Interviewer: The target is an SMI1 / KNR4 family protein from Peptoniphilaceae, or possibly one domain of it: MLNLKEEGKEVSIELLEYEYPPGWGAGMPYNTDYIICKILGKDGDDDFELEDSFFRFSEIESIYENCVEVLDGDSYGFEAVIENPNLGFYVEIEDDLLAVHFQMAGDDLFTISEKMNPVEFREMVDSIDESLRSIAGI

The starting binder is a nanobody: QLQLVESGGGLVQAGGSLRLSCTASGSANWMGWFRQGPGKEREFVASINTGNGKTYYVDSVKGRFTISRDNAKNTLYLQMNSLKSEDTAVYYCAALTEYGGTDYDHWGKGTRVTVSS

In silico complex, binder last:
Amino acid sequence: MLNLKEEGKEVSIELLEYEYPPGWGAGMPYNTDYIICKILGKDGDDDFELEDSFFRFSEIESIYENCVEVLDGDSYGFEAVIENPNLGFYVEIEDDLLAVHFQMAGDDLFTISEKMNPVEFREMVDSIDESLRSIAGI
Amino acid sequence: QLQLVESGGGLVQAGGSLRLSCTASGSANWMGWFRQGPGKEREFVASINTGNGKTYYVDSVKGRFTISRDNAKNTLYLQMNSLKSEDTAVYYCAALTEYGGTDYDHWGKGTRVTVSS
């Protein structure tokens, strides 16, 4: 889904599967579109690997749609709305580049930012779309 | 309109087996089995994503029930083994046809399964 690199830091986020499929909560009024994700990261000499239901499918769809608006010139950036308060994702335009930011709070705060040209940013957006399609089975 | 027709229900002794079938007249993104026991609300049993083949089960049936699909026959199956009295229900085949949808939009009429002691 996402790969970010900055000097001395990197992160990858991979979507694996629904935690609970459509229909799981039949007759129950709560959200069930959580996606099990794998997050691999490097912060200097420190590596980490986490696997949990970090995002909802609808949240990733919204990230994708907002990224498309930035590509189309209909937006100059956005901050993702994520239910998990420990996660942050945002995009802003700096000069002719797109700055993509990810943050994850735990015992320590992990932050990473990569500046992308439009070609690199489109490749990231396409990767998000491919991941969403794989999870949906289309 | 997509039509779903279940078959294979019946009376079976506890510990026995049944295979339910559901013939679909068209395509869907998800297909699944739901059941409604006496005096209970309808509940999820199992599902399969038709595009990626991933399957899911409610905990109470894991290891006993197997959902599968025959693409050539456009037929969904539920193999039910080690049946218990609590599995007594009307079993419904369902399909979710809308991409990105969360609600099953097509339902069969159901097939009754009764598990006797």
């Amino acid at each position: 889904m996402l790969n970010l690199k900055e000097e001395g830091k990197e992160v990858s986020i991979e979507l694996l599967e629904y935690e609970y499929p459509p229909g799981w909560g039949a007759g129950m009024p709560y959200n069930t579109d959580y996606i099990i994700c794998k997050i691999l990261g490097k912060d200097g000499d420190d590596d980490f690997e986490l696997e949990d239901s970090f995002f909802r499918f609808s949240e990733i769809e919204s990230i994708y749609e907002n990224c498309v608006e930035v590509l189309d010139g209909d937006s100059y950036g956005f901050e993702a709305v994520i239910e998990n308060p420990n996660l942050g994702f945002y995009v802003e335009i700096e000069d002719d580049l797109l700055a993509v930011h990810f943050q994850m709070a735990g015992d320590d705060l992990f932050t990473i930012s990569e500046k992308m040209n439009p070609v690199e940013f489109r490749e990231m957006v396409d990767s998000i779309d491919e991941s969403l399609r794989s999870i949906a089975g289309i | 309109q997509l039509q779903l027709v279940e078959s294979g229900g019946g009376l079976v002794q506890a510990g026995g087996s049944l295979r339910l079938s559901c013939t679909a007249s068209g395509s869907a993104n998800w297909m699944g089995w739901f059941r409604q026991g006496p005096g209970k609300e309808r509940e999820f049993v199992a599902s399969i994503n038709t595009g990626n083949g991933k399957t899911y089960y409610v905990d109470s049936v894991k290891g006993r029930f197997t959902i599968s699909r025959d693409n050539a026959k456009n037929t969904l199956y539920l193999q039910m083994n080690s049946l218990k009295s609590e599995d007594t229900a009307v079993y419904y085949c369902a399909a979710l046809t809308e991409y990105g949808g969360t609600d099953y939009d097509h339902w069969g009429k159901g097939t009754r399964v009764t598990v006797s002691s």

All structures and effects on binding here are computed rather than measured.

The binder's N29 grazes target A136, G137 and I138, while its L96 rests on target P22. If we make N29D and L96V, do we lose affinity?

Designer: Yes, predicted affinity falls sharply, and no reliable binding arrangement emerges. The added charge or the shorter reach toward P22 could be responsible. The starting design remains our baseline.

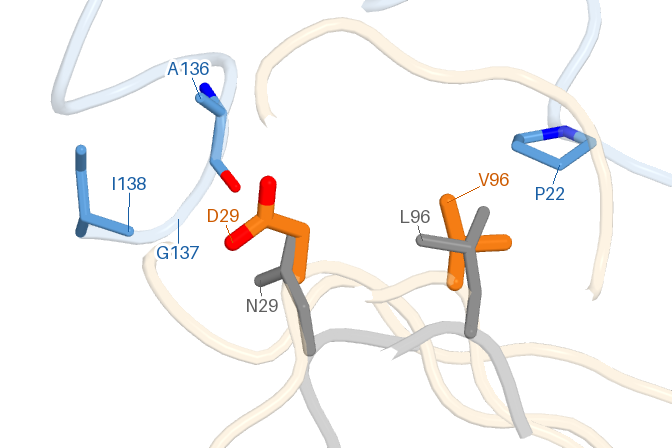
Binder replacements N29D and L96V near target P22, A136, G137 and I138, with old side chains gray, new ones orange and target residues blue. Throughout, dashed lines are the polar contacts of just the one model drawn; the description keeps to bonds found in a majority of the models.

Interviewer: The binder's S47 brushes target P21, and its G51 brushes target G137. Good or bad for binding: S47K with G51Y?

Designer: Very bad, in the prediction, which cannot place the binder with confidence. Both replacements add bulk where there may be little room. The baseline stays.

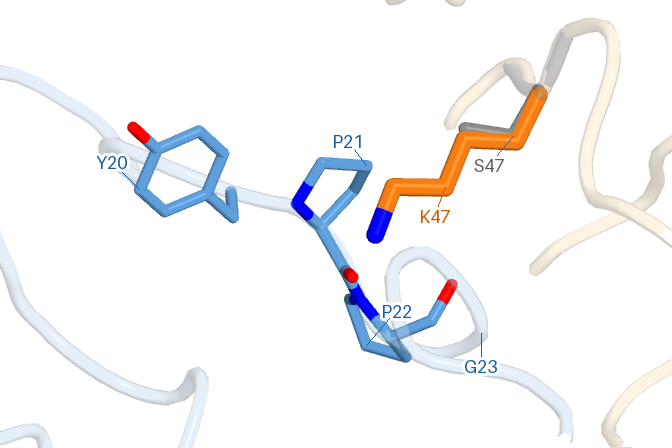
Binder replacement S47K, laid onto the earlier design's pose, near target Y20, P21, P22 and G23.

Interviewer: The binder's N49 lightly contacts target I135 and G137, as its K54 does target L16 and E17. What would you expect N49Y with K54R to do to binding, if anything?

Designer: Probably weaken it greatly, so neither is kept. The modelled complex becomes uncertain. Arginine preserves the charge, which makes crowding by tyrosine a tempting explanation, but the effects aren't separated.

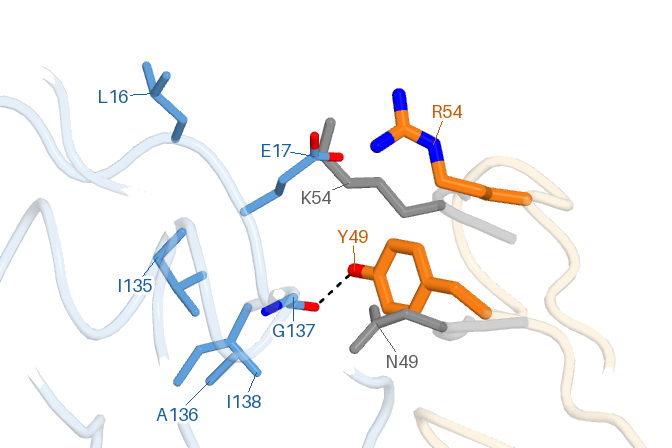
Binder replacements N49Y and K54R near target L16, E17 and I135 through I138.

Interviewer: The binder's Y99 lies against target A136 and I138, and its G51 just reaches target G137. Does G51A with Y99H weaken or strengthen binding?

Designer: It weakens predicted binding severely, leaving no dependable structure, and we drop both. Histidine may be too small and polar for that nonpolar patch, or alanine may restrict a backbone that needs glycine's freedom.

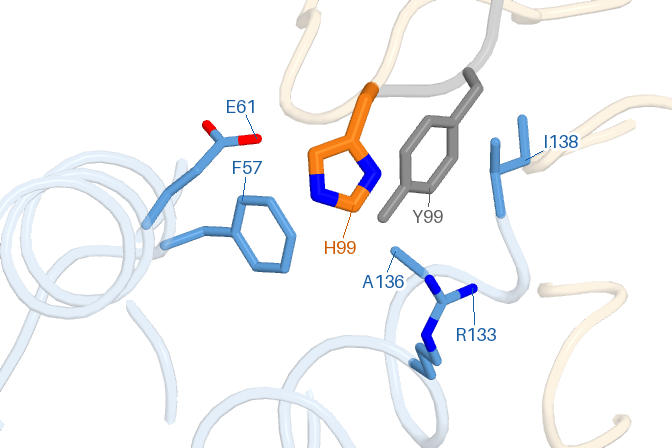
Binder replacement Y99H near target F57, E61, R133, A136 and I138.

Interviewer: Take binder Y99 again, on target A136 and I138, with binder S47 at the edge of target P21. Tell me if S47L with Y99V compromises binding.

Designer: Yes, predicted binding is compromised, and the baseline stands. Binder L47 now presses against P21, but V99 keeps only I138, and binder F34 and F44 lose packing around target P21 and G23. Valine may be too short, or leucine may nudge its neighbors off that loop.

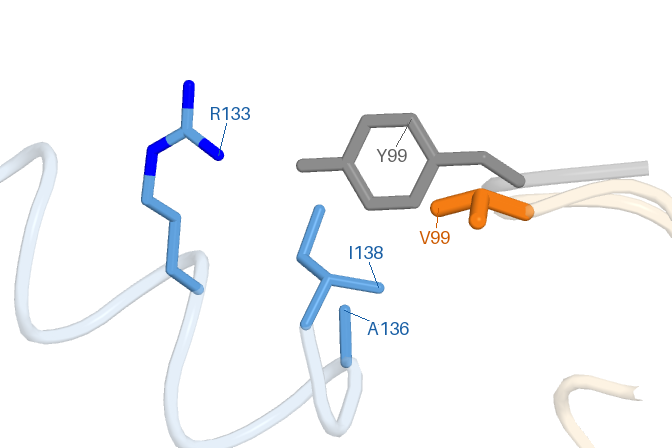
Binder replacement Y99V near target R133, A136 and I138.

Interviewer: The binder's N52 skims target S134, and its K54 skims target L16 and E17. Would N52Q with K54R strengthen the binder's grip?

Designer: No, the predicted grip is much weaker, with no convincing placement, so both are discarded. Each keeps its chemistry but extends its reach, suggesting that geometry matters at one or both sites.

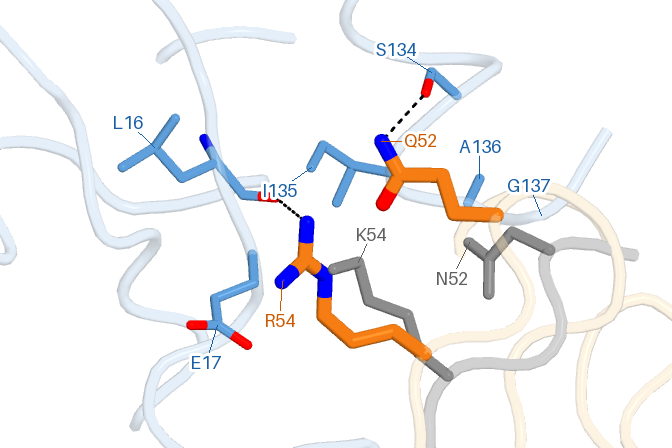
Binder replacements K54R and N52Q near target L16, E17 and S134 through G137.

Interviewer: Binder N29 has only glancing contact with target A136, G137 and I138, and binder Y56 sits on target P21. If we make N29M and Y56S, do we lose affinity?

Designer: No, we are predicted to gain it, and this variant becomes the baseline. M29 settles against A136, G137 and I138, while S56 still meets P21. Binder W30 gains a hydrogen bond to the target's A136 backbone, and binder Y99 reaches target F57, though binder F44 leaves P21. Flexible, nonpolar methionine plausibly suits that stretch, but its contribution isn't isolated.

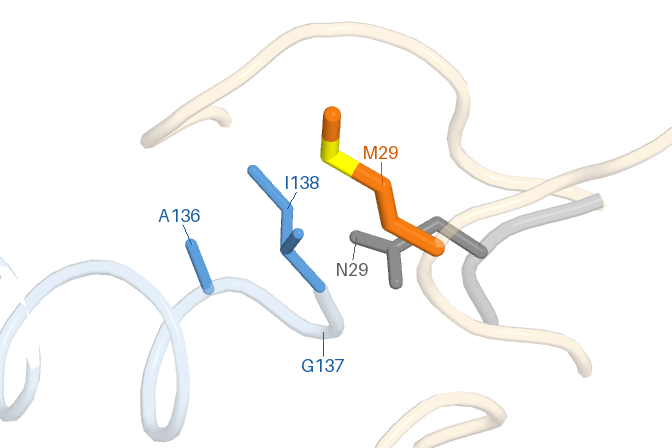
Binder replacement N29M near target A136, G137 and I138.

Interviewer: In this baseline, binder K54 lies against target E17 and forms a salt bridge with it, while binder L96 covers target P22. Good or bad for binding: K54V with L96N?

Designer: Bad, by a large predicted margin, so neither carries forward. There is no trustworthy structure to inspect. Valine cannot form the salt bridge and asparagine is a polar partner for a proline ring, so either could hurt.

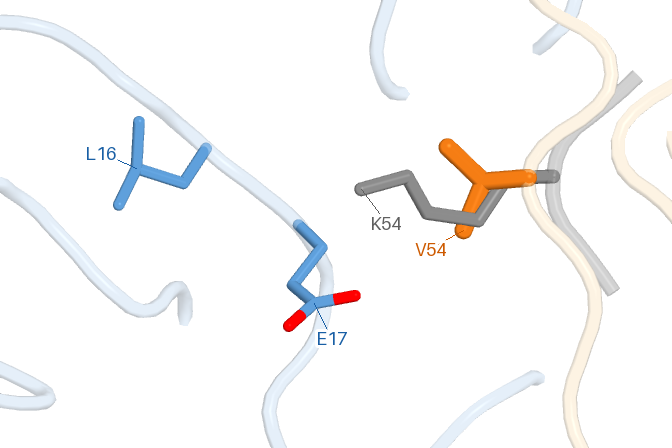
Binder replacement K54V near target L16 and E17.

Interviewer: Binder W30 contacts target Y18, P21 and P22 and hydrogen-bonds to the A136 backbone. Binder T50 grazes target G137. Does W30F with T50V weaken or strengthen binding?

Designer: It strengthens predicted binding, giving a new baseline. F30 gives up the hydrogen bond and P21 but nestles against Y18, P22 and A136, and binder F44 regains P21. V50 still only grazes G137. The smaller ring may fit better, although valine could help indirectly.

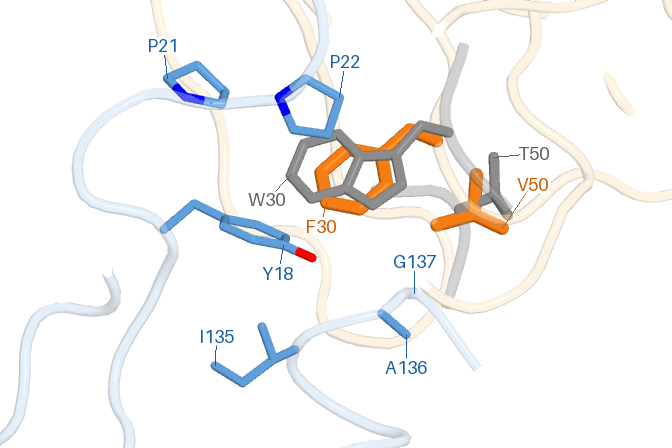
Binder replacements W30F and T50V near target Y18, P21, P22 and I135 through G137.

Interviewer: Binder M29 lies along target A136, G137 and I138, and binder G100 brushes target Y18, F57 and A136. Tell me if M29Y with G100S compromises binding.

Designer: Yes, binding is predicted to be badly compromised, and we keep the baseline. The binder's position becomes uncertain. A rigid ring may not fit where methionine bends, and serine may alter the loop around position 100.

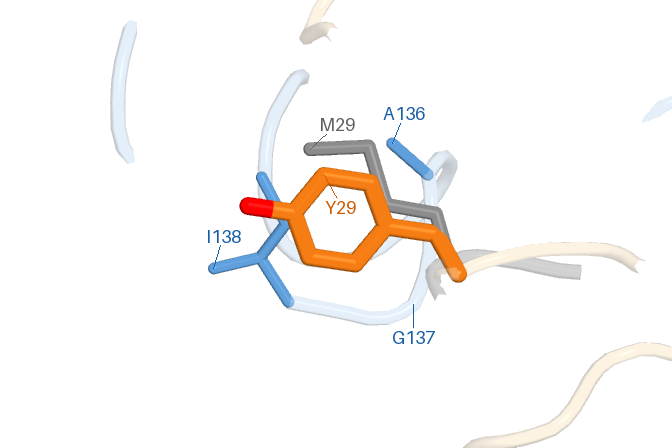
Binder replacement M29Y near target A136, G137 and I138.

Interviewer: Binder F30 meets target Y18, P22 and A136, while binder Y99 spans target F57, R133, A136 and I138. Would F30W with Y99L strengthen the grip?

Designer: No, the computed grip weakens greatly, with no reliable arrangement, and both are dropped. Tryptophan was accommodated earlier, so I suspect the loss of tyrosine's broad face, though undoing W30F may also cost something.

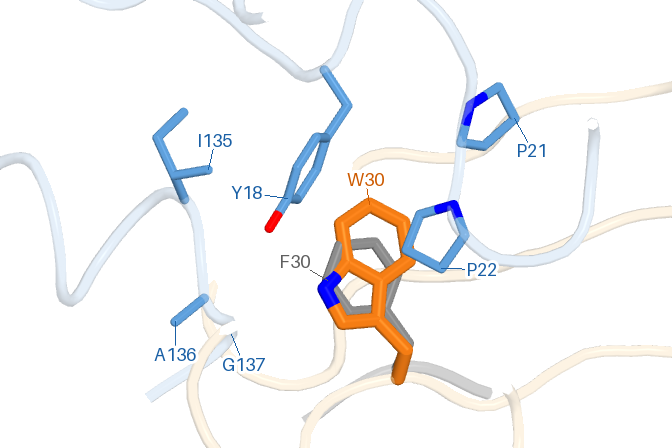
Binder replacement F30W near target Y18, P21, P22 and I135 through G137.

Interviewer: Binder S56 rests on target P21, and binder G101 just reaches target P22. If we make S56G and G101P, do we lose affinity?

Designer: Yes, predicted affinity falls steeply, so the baseline holds. No credible complex emerges. Proline may force an unsuitable loop shape, while glycine at 56 removes the side chain beside P21.

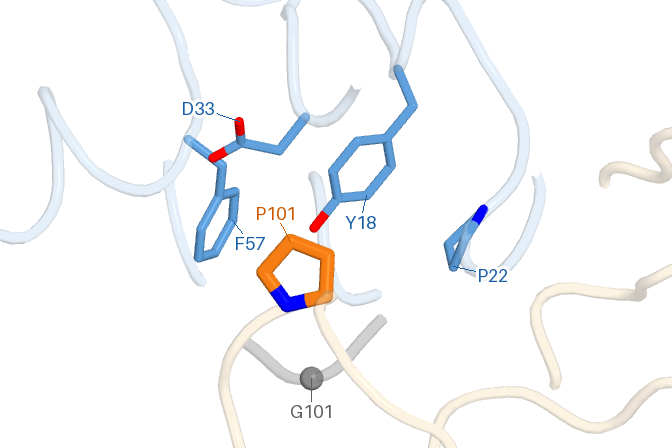
Binder replacement G101P near target Y18, P22, D33 and F57.

Interviewer: Binder A28 skims target G137, and binder M29 covers target A136 through I138. Good or bad for binding: A28N with M29N?

Designer: Bad, according to the prediction, and neither is kept. N28 remains peripheral, N29 holds only G137, and binder N52 loses a hydrogen bond to the target's S134 backbone. Asparagine probably cannot supply methionine's nonpolar reach.

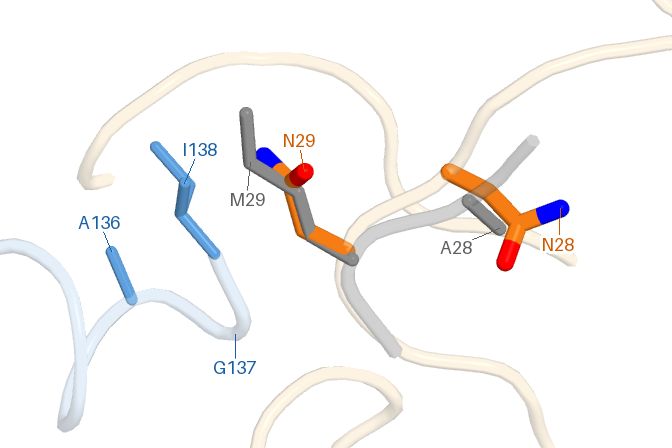
Binder replacements M29N and A28N near target A136, G137 and I138.

Interviewer: Binder F30 sits among target Y18, P22 and A136, with binder S56 against target P21. What would you expect F30Y with S56Y to do to binding, if anything?

Designer: Probably strengthen it, and this variant becomes the baseline. Both tyrosines keep those contacts, while Y30 adds a hydrogen bond to the target's I135 backbone and Y56 adds one to target E17. Together these may outweigh the losses: binder F44 leaves P21, and binder N52 and T102 lose hydrogen bonds to the backbone of target S134 and G23, respectively.

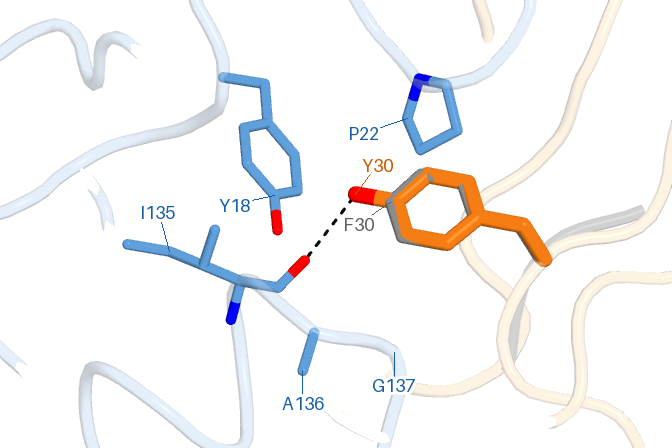
Binder replacement F30Y near target Y18, P22 and I135 through G137.

Interviewer: Binder K54 forms a salt bridge with target E17, and binder Y56 hydrogen-bonds to E17 while resting on target P21. Does K54T with Y56M weaken or strengthen binding?

Designer: It weakens predicted binding, so we keep the baseline. T54 touches E17 and M56 touches P21, but both polar links to E17 disappear. Binder F44 trades target G23 for P21, and the backbone bonds of binder N52 and T102 return. Those gains apparently don't make up for leaving the glutamate without its partners.

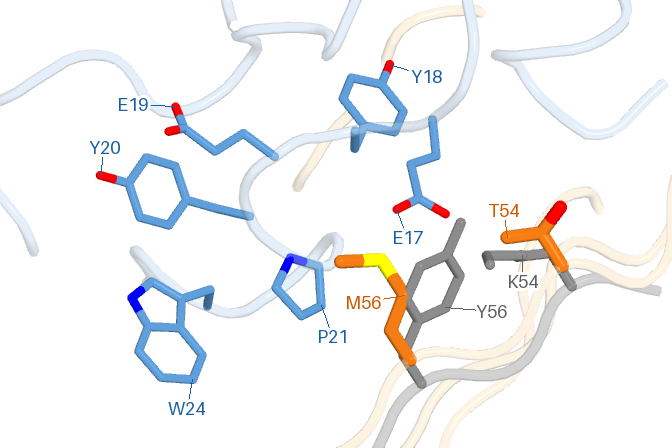
Binder replacements Y56M and K54T near target E17 through P21 and W24.

Interviewer: Binder Y30 contacts target Y18, P22 and A136 and bonds to the I135 backbone. Binder G51 shares a backbone hydrogen bond with target G137. Tell me if Y30V with G51A compromises binding.

Designer: Yes, predicted binding is severely compromised, and both are discarded. The binder has no clear placement. Valine lacks both ring and hydroxyl, and alanine might disturb the close approach to G137.

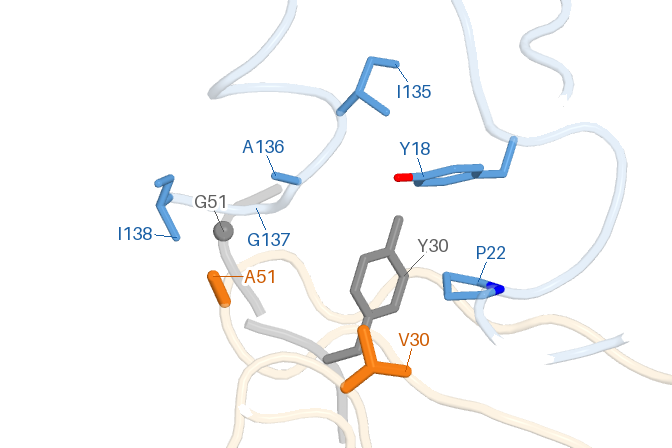
Binder replacements Y30V and G51A near target Y18, P22 and I135 through I138.

Interviewer: Binder Y30 has those same partners, and binder G100 lightly contacts target Y18, F57 and A136. Would Y30V with G100S strengthen the grip?

Designer: No, the modelled grip is far weaker, again without a dependable structure, and the baseline stays. Y30V is common to both setbacks, which points toward the missing ring without isolating it.

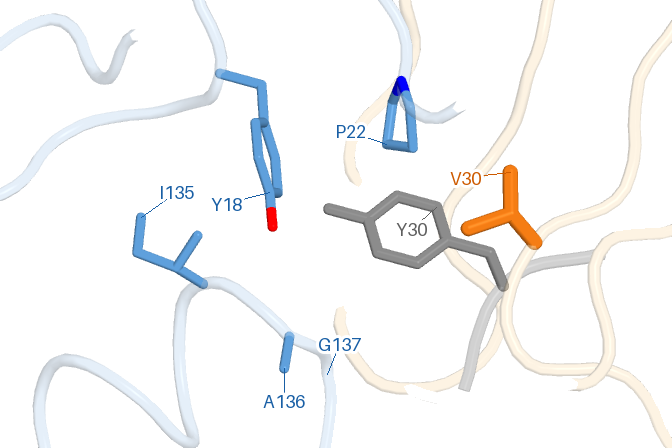
Binder replacement Y30V near target Y18, P22 and I135 through G137.

Interviewer: Binder M29 lies across target A136 through I138, while binder G100 grazes target Y18, F57 and A136. If we make M29N and G100S, do we lose affinity?

Designer: Yes, predicted affinity falls, and neither carries forward. N29 again holds only G137, and S100 brushes target F57 and E61. Binder T102 gains contact with target P22, but binder N49 loses its bond to the target's I135 backbone. Reduced packing at 29 is a likely cause. Since a complex survives with G100S here, its partner replacements probably contributed to the earlier, larger losses.

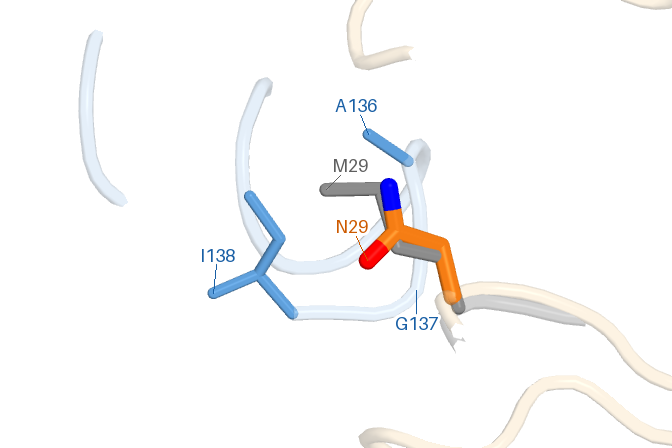
Binder replacement M29N near target A136, G137 and I138.

Interviewer: Which design comes out best overall?

Designer: The current baseline, carrying N29M, W30Y and T50V, with position 56 back to tyrosine. It is predicted to bind far better than the start, with a confidently modelled interface: QLQLVESGGGLVQAGGSLRLSCTASGSAMYMGWFRQGPGKEREFVASINVGNGKTYYVDSVKGRFTISRDNAKNTLYLQMNSLKSEDTAVYYCAALTEYGGTDYDHWGKGTRVTVSS

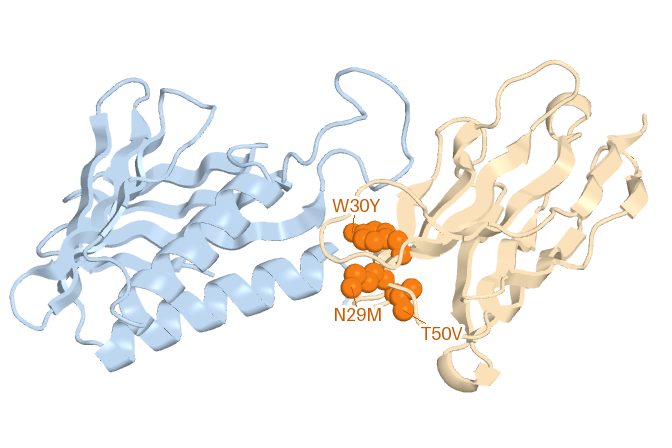
The whole final complex, with the target pale blue, the binder pale orange and side chains that differ from the start as orange spheres.

Interviewer: What does this target want from a binder?

Designer: The predictions favor nonpolar packing, supported by hydrogen bonds, on two target stretches, E17 to W24 and R133 to I138. On the binder, that means flexible methionine at 29, a tyrosine at 30 that bridges both stretches, and a broad tyrosine at 99. Binder F34, F44, L96 and Y104 supply aromatic or aliphatic surfaces for the target's P22 to W24 loop. Target E17 appears to prefer a positive charge at binder position 54 and a hydroxyl-bearing ring at 56. Binder N49, G51 and N52 add hydrogen bonds along target S134 to G137, where short amides and glycine seem to fit.

The predictions disfavor variants that remove the ring at binder position 30 or the tyrosine at 99, put a short polar or aromatic residue at 29, shorten L96 or make it polar, strip target E17 of its partners, or replace binder glycines 51, 100 or 101. Because the replacements came in pairs, each preference at a single position remains an inference.